Biochemist: The target is the transcriptional regulator SlyA from Legionellaceae.

Target sequence: MSYKSLVNNGLYNMNAFPMVLYETAATWRNLLDKRLKPLGLSQAKWRALLLLSMTKYPLTQIQLAKKLGIEAPTIVGLIDRLTKEGWVIRQDADYDRRVKVICLTEKATLTLDQIQNTAEELSKELLAPLSEAELEACIATLQKIKKTAEESYE

Starting minibinder: SSPRDQRTDALEDGKADLKELVAFLLGSSDPRIRALGRELQGRLDAFVARMEARIGDDVTAEDVERAREEIDAVVEEFTRRAREVIAQ

Predicted structure:
Amino acid sequence: MSYKSLVNNGLYNMNAFPMVLYETAATWRNLLDKRLKPLGLSQAKWRALLLLSMTKYPLTQIQLAKKLGIEAPTIVGLIDRLTKEGWVIRQDADYDRRVKVICLTEKATLTLDQIQNTAEELSKELLAPLSEAELEACIATLQKIKKTAEESYE
Amino acid sequence: SSPRDQRTDALEDGKADLKELVAFLLGSSDPRIRALGRELQGRLDAFVARMEARIGDDVTAEDVERAREEIDAVVEEFTRRAREVIAQ
């Protein structure tokens, strides 16, 4: 392999890696979305439910919109539909009755078990071609990249 | 959920797909990929403008299906074009 070919391969890998990472994540999310459709959940809905399940404190509508990366009019409609379908309720915050927070219902909590199980099954399928050593190395590599990215904001 | 709510969900999911790809392309270190991102931003802006012009109109299930197919095709097109640029 010539010196020029080695340099071109390095440039290709640097350009290809972000694209492969993006496409892998997007394809994974879309596969999960397809499997979750029978539960009556759009992608926006199941992502909202998961996010609400992972926070220690209930979120306001504005906080939820920010975490989902969507605009205020869009979050209003989403929360209205989630409420109408029995997934969430609006409650007064414990710290200030004038503040409304979004809380999961028991229906949502039970369905989150199904969502998590479905996500685990998909992960097992997609990761099956990897050895344990390959998976560990991949995680370590991605953690290094993540740490470097986080340090770039400091 | 109602058929109208399902149609709204489908269009919002599609818009989010376009926004995500735009952000990804615009963030590339490769100026050729960023140019694709700017082109896709224009497509997204046009789509949003058409949706806003129809606020208050009765949007049919067929209208939504056509819009989703268009969005999916645009996402596939720009993803393919980005891969071709990288492979050069």

Structural biologist: The structures are computed, so every effect on binding is a prediction rather than a measurement.

Biochemist: What does T79R do in the binder's helix 3?

Structural biologist: It is predicted to improve binding. Thr79 rests against the target's Met19 and Glu23. Arginine keeps those contacts, reaches Tyr22, forms a salt bridge with Glu23 and hydrogen-bonds to Thr27. Its length and positive charge probably suit this partly acidic surface. T79R enters the running best.

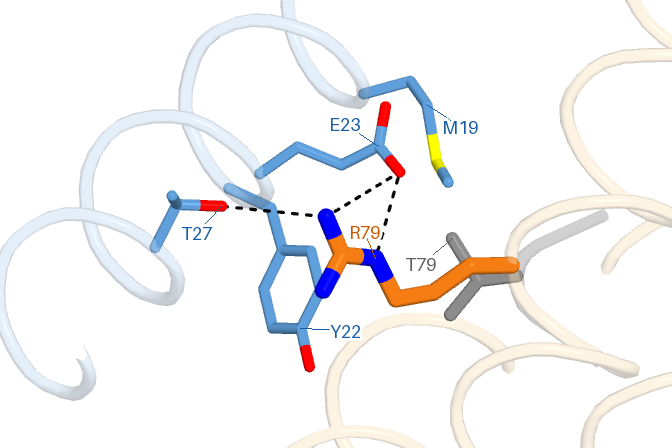
T79R, with the old side chain gray, the new one orange, and target Met19, Tyr22, Glu23 and Thr27 blue. Each close-up shows one of several predicted models, with close polar atoms joined by dashes; some don't hold up in repeat predictions, and the text doesn't count them.

Biochemist: How does D5Q/D13L/F24M/A87Y fare?

Structural biologist: It ranks far worse and is dropped. In helix 1, Asp5 pairs with target Lys84, Asp13 hydrogen-bonds to the backbone of target Gln43 and Ala44, and Phe24 covers target Pro18, Met19 and Tyr22. Ala87 in helix 3 only grazes target Tyr12. The variant cannot be placed reliably, and no single mutation can be blamed.

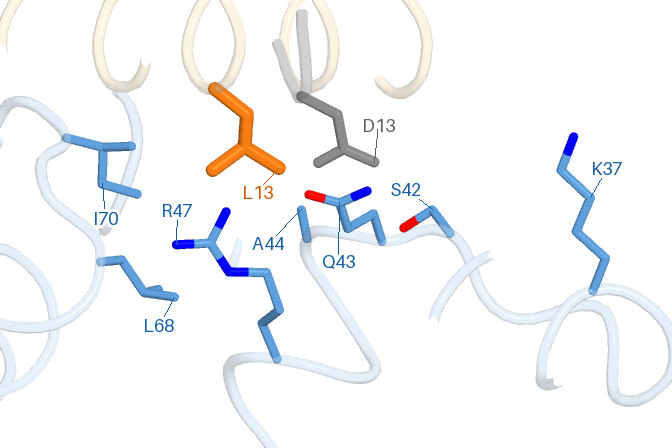
D13L, with target residues including Ser42, Gln43 and Ala44.

Biochemist: And I71V, in helix 3?

Structural biologist: It is predicted to be neutral and is not kept. Neither side chain makes a lasting contact with the target, which may be why removing a methyl group matters little.

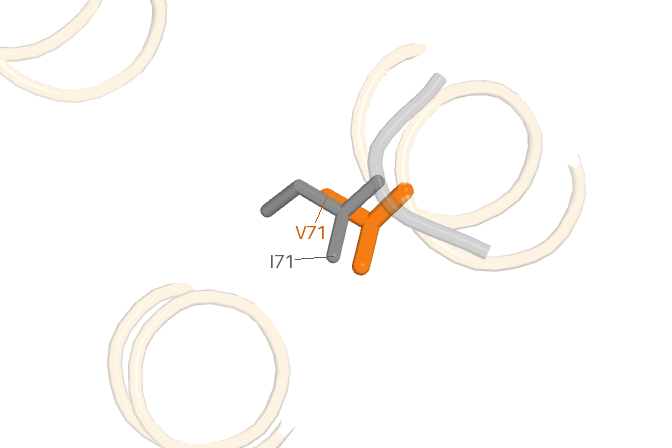
I71V, with no target residue near enough to show.

Biochemist: What about E20Y in helix 1?

Structural biologist: It scores far below the running best. Glu20 lies against target Tyr22 and forms a salt bridge with Arg29. The tyrosine variant has no dependable placement, so lost charge pairing is only a plausible explanation.

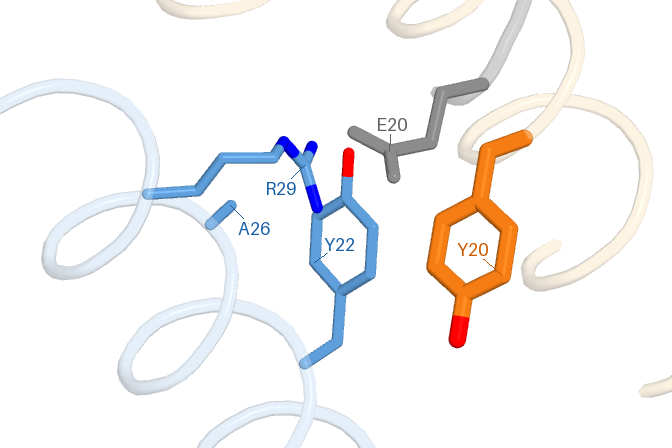
E20Y, with target Tyr22, Ala26 and Arg29.

Biochemist: What happens with K19R/E20L/F24Q/A82V?

Structural biologist: The set is predicted to weaken binding greatly. It alters Lys19 and Glu20, which pair with target Glu71 and Arg29 respectively, along with Phe24 and helix 3's Ala82, which both touch target Met19. The resulting complex is too uncertain to interpret, and the mutations' effects cannot be separated.

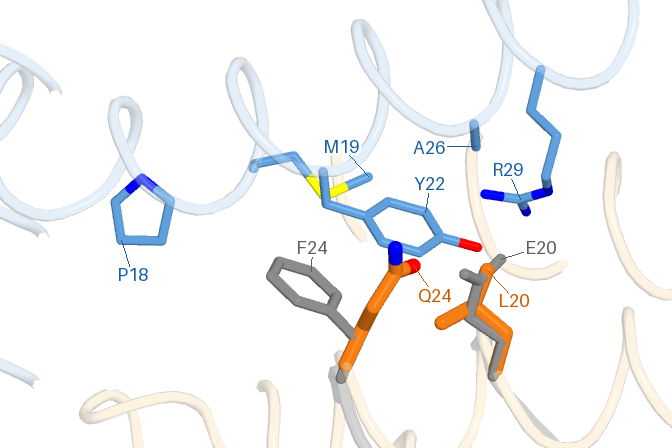
F24Q and E20L laid onto the earlier design's pose, with target Pro18, Met19, Tyr22, Ala26 and Arg29.

Biochemist: How does D13T compare?

Structural biologist: It ranks far worse. Threonine still touches target Gln43 but loses the hydrogen bonds to the Gln43 and Ala44 backbone. Binder Asp5 and Asp9 also lose their salt bridges to target Lys84 and Lys45, suggesting that Asp13 helps position this stretch of helix 1.

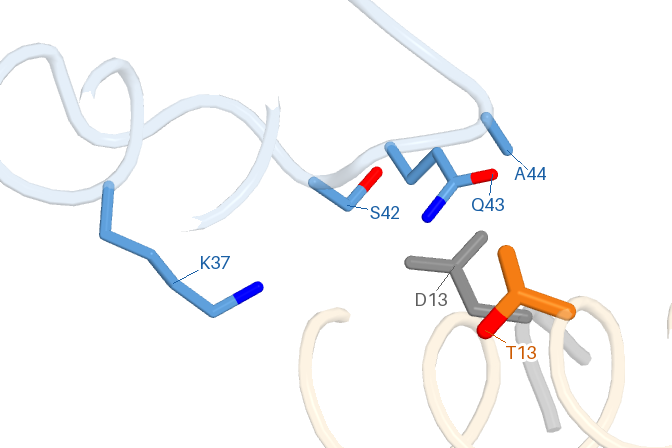
D13T, with target Lys37, Ser42, Gln43 and Ala44.

Biochemist: And D5W?

Structural biologist: It is predicted to be strongly deleterious. Tryptophan lies against target Arg81 and Glu85, but the salt bridge to Lys84 disappears, as does binder Ser1's contact with Glu85. Although Asp5 sits near the negative Glu85, its pairing with lysine appears to be worth more than aromatic bulk.

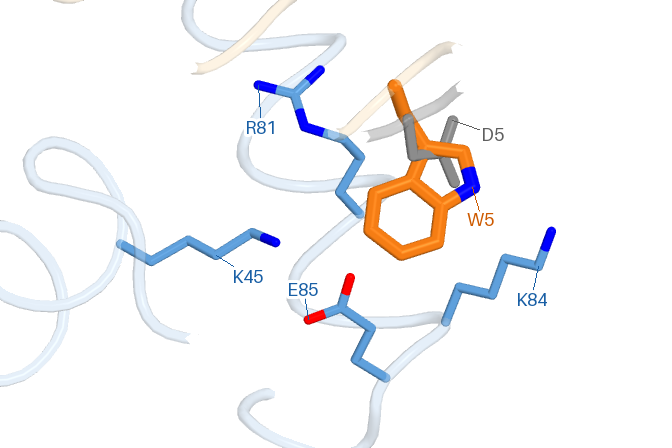
D5W, with target Lys45, Arg81, Lys84 and Glu85.

Biochemist: What does R83N do in helix 3?

Structural biologist: It scores far below the running best. Arg83 leans on target Met19 and pairs with Glu23. Asparagine is shorter and uncharged, so it probably cannot do both jobs, though the variant gives no trustworthy arrangement to check.

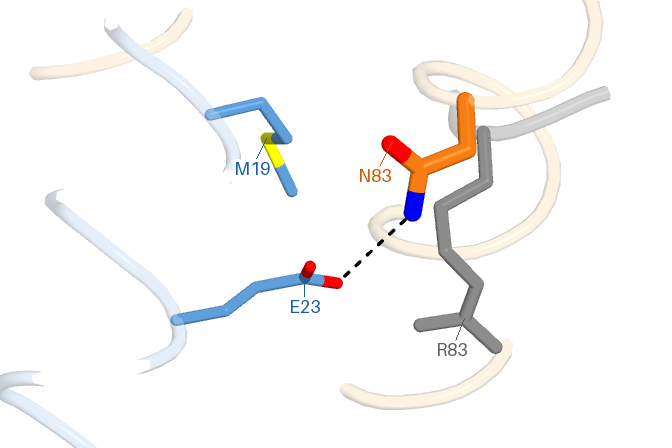
R83N, with target Met19 and Glu23.

Biochemist: What about D13E?

Structural biologist: It is predicted to impair binding severely. Glutamate keeps the backbone hydrogen bonds to target Gln43 and Ala44 and also bonds to Ser42. However, it approaches the target's negative Asp33, and binder Arg79 loses contact with Tyr22. Repulsion or a shift caused by the longer side chain may be responsible.

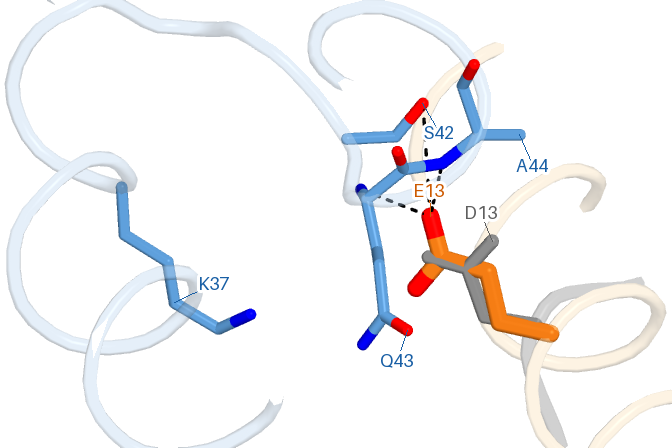
D13E, with target Lys37, Ser42, Gln43 and Ala44.

Biochemist: How does the trial of E12D/R54L/I71V/V85I turn out?

Structural biologist: It ranks better, and all four mutations join the running best. In helix 1, Glu12 only brushes target Thr74, whereas Asp12 forms a salt bridge with Arg81, although binder Asp9 stops packing against that arginine. Position 54 in helix 2 and positions 71 and 85 in helix 3 have no persistent target contacts before or after. The new charge pair is a plausible cause, but it is not tested alone.

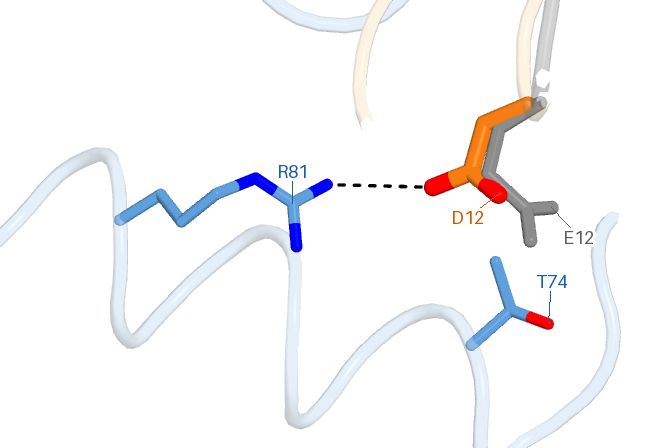
E12D, with target Thr74 and Arg81.

Biochemist: And A49E, in helix 2?

Structural biologist: It scores about level with the running best and is not carried forward. Neither residue engages the target consistently. Binder Lys15 gains a hydrogen bond to target Thr74, without evident benefit.

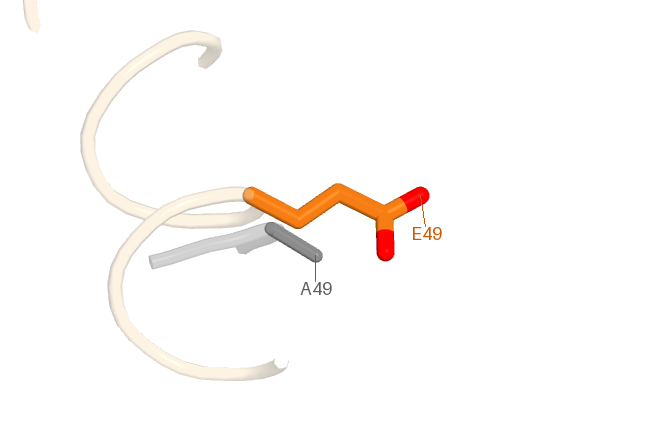
A49E, with no target residue near enough to show.

Biochemist: What does D30S do in the loop after helix 1?

Structural biologist: It is predicted to weaken binding, so Asp30 stays. Both residues only skim target Asn15, which does not explain the result. Binder Arg79 loses its salt bridge to target Glu23, so the effect may be indirect.

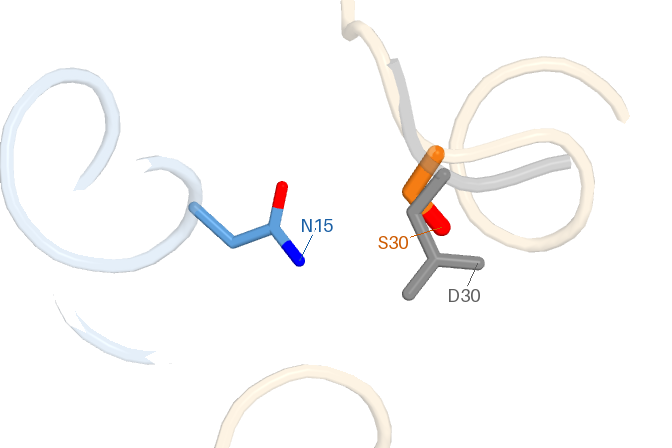
D30S, with target Asn15.

Biochemist: What about T8I in helix 1?

Structural biologist: It scores above the running best and is kept. Like threonine, isoleucine rests on target Arg81, but its larger nonpolar surface may fit the arginine's hydrocarbon stem better. Binder Asp9 also regains its packing against Arg81, and binder Lys15 gains a salt bridge to target Glu71.

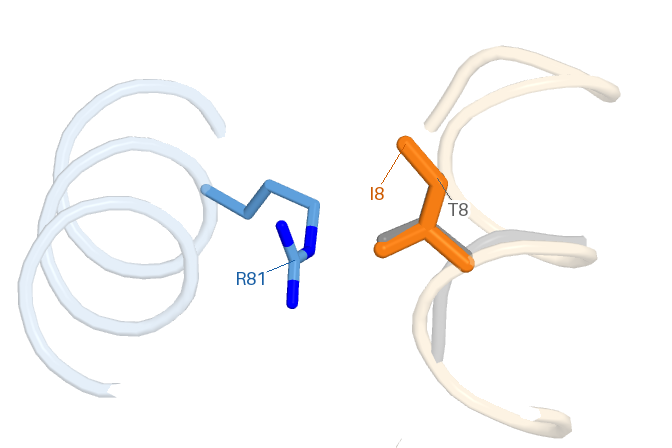
T8I, with target Arg81.

Biochemist: How does D13W fare?

Structural biologist: It ranks far worse. Tryptophan touches target Ala44, Arg47 and Ile70 but gives up the backbone hydrogen bonds. Binder Ile8 loses its packing against Arg81, and Asp9 against Ser42 and Lys45, so the large ring seems to disturb its neighbors' fit.

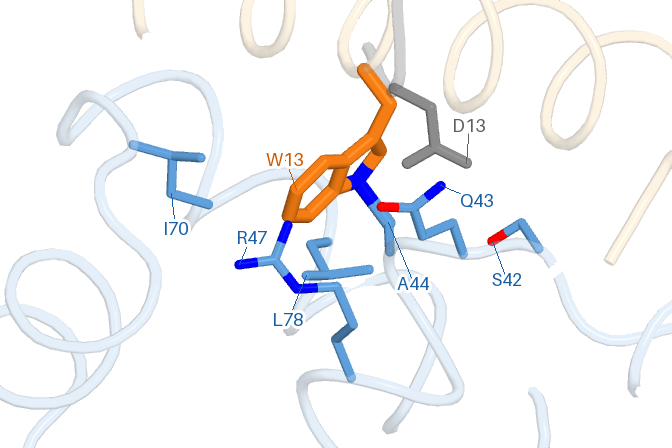
D13W, with target residues including Gln43, Ala44, Arg47 and Ile70.

Biochemist: What does E20Y do on the current running best?

Structural biologist: Again it is predicted to be strongly deleterious. No reliable complex emerges, and the intervening mutations apparently cannot make up for losing Glu20's pairing with target Arg29.

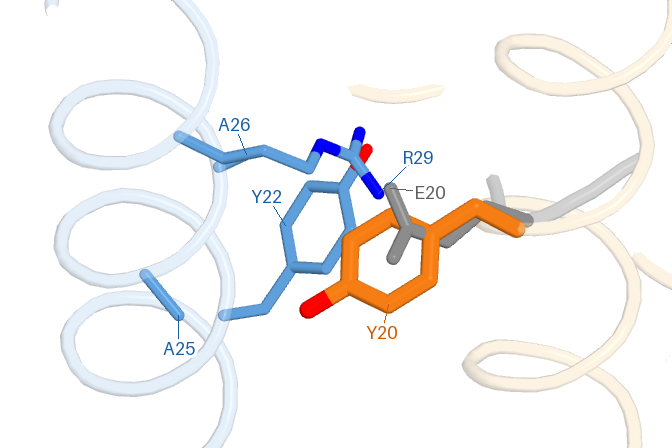
E20Y, with target Tyr22, Ala25, Ala26 and Arg29.

Biochemist: And D9M, in helix 1?

Structural biologist: It scores far below the running best. Asp9 touches target Ser42 and forms salt bridges with Lys45 and Arg81, despite lying near Glu85. The variant's position is uncertain, but uncharged methionine presumably suits this basic patch poorly.

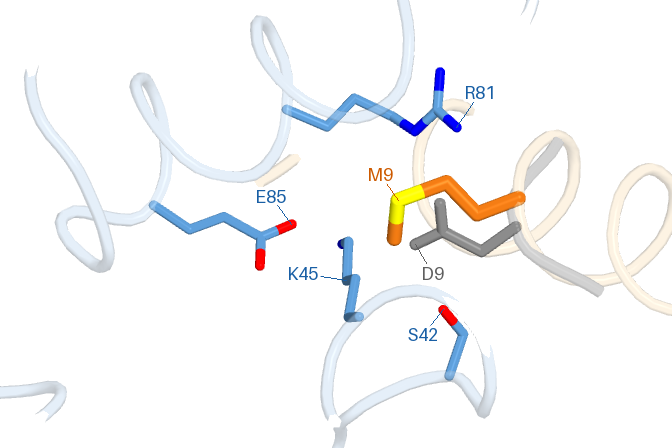
D9M laid onto the earlier design's pose, with target Ser42, Lys45, Arg81 and Glu85.

Biochemist: What happens with D5W/D12Q/D13E/F24M?

Structural biologist: Together they are predicted to impair binding greatly, and the binder sits differently. Trp5 meets target Ile139 instead of Arg81 and Lys84, while Met24 meets Tyr57 and Tyr95 instead of the Met19 patch. Positions 12 and 13 lose their hold on the target. Changing several anchors at once probably undermines the original arrangement.

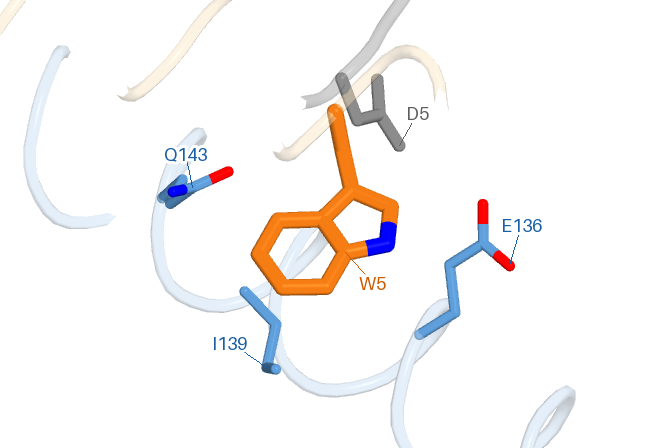
D5W, with the old binder laid onto the new pose beside target Glu136, Ile139 and Gln143.

Biochemist: What about D13Y?

Structural biologist: It ranks far worse, with no convincing placement on the target. As with the other replacements here, tyrosine probably cannot reproduce the fit of a short carboxylate against the backbone of target Gln43 and Ala44.

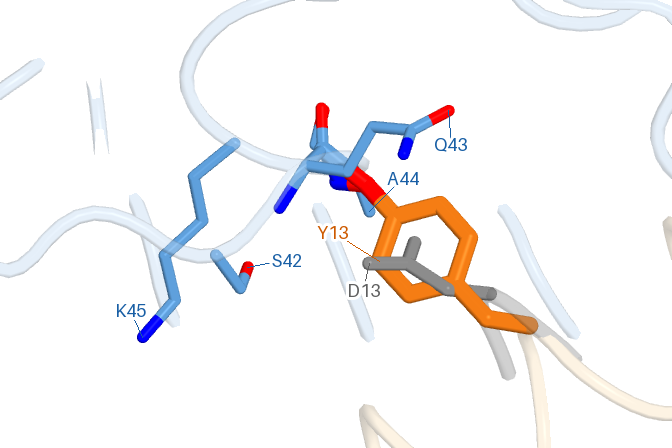
D13Y, with target Ser42, Gln43, Ala44 and Lys45.

Biochemist: Which design is best overall?

Structural biologist: The one carrying T8I/E12D/R54L/I71V/T79R/V85I. It ranks far better than the start, and its interface is predicted with confidence.

Final sequence: SSPRDQRIDALDDGKADLKELVAFLLGSSDPRIRALGRELQGRLDAFVARMEALIGDDVTAEDVERAREEVDAVVEEFRRRAREIIAQ

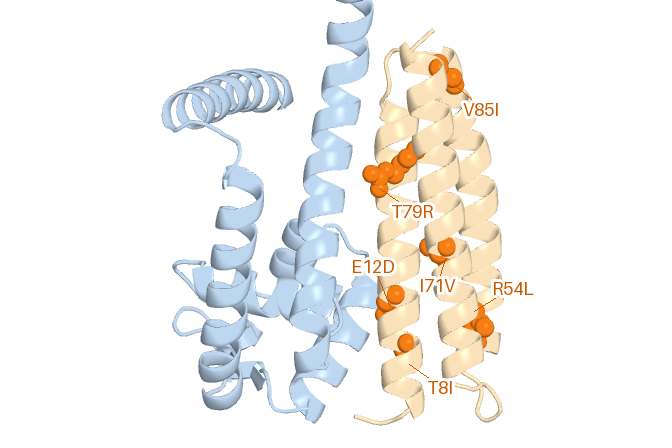
The final complex, with the target pale blue, the binder pale orange and side chains that differ from the start as orange spheres.

Biochemist: So what does this target want from a binder?

Structural biologist: The predictions favor acidic side chains along helix 1: Asp5 for target Lys84, Asp9 for Lys45 and Arg81, and Glu20 for Arg29. Asp12 also pairs with Arg81, though its own contribution is unresolved. Position 13 favors aspartate, set against the target's Gln43 and Ala44 backbone, over every alternative tried. Nonpolar Ile8 suits target Arg81, while binder Lys15 and Lys19 complement Glu71.

Around the target's Met19 and Tyr22, the modelled interface uses the binder's hydrophobic Leu21, Phe24, Ala82 and Ile86, with long, positive Arg79 and Arg83 reaching target Glu23. The predictions argue against trading the charge pairs at positions 5, 9 and 20 for uncharged bulk, putting a short neutral residue at 83 or serine at 30, and replacing Asp13, even with glutamate.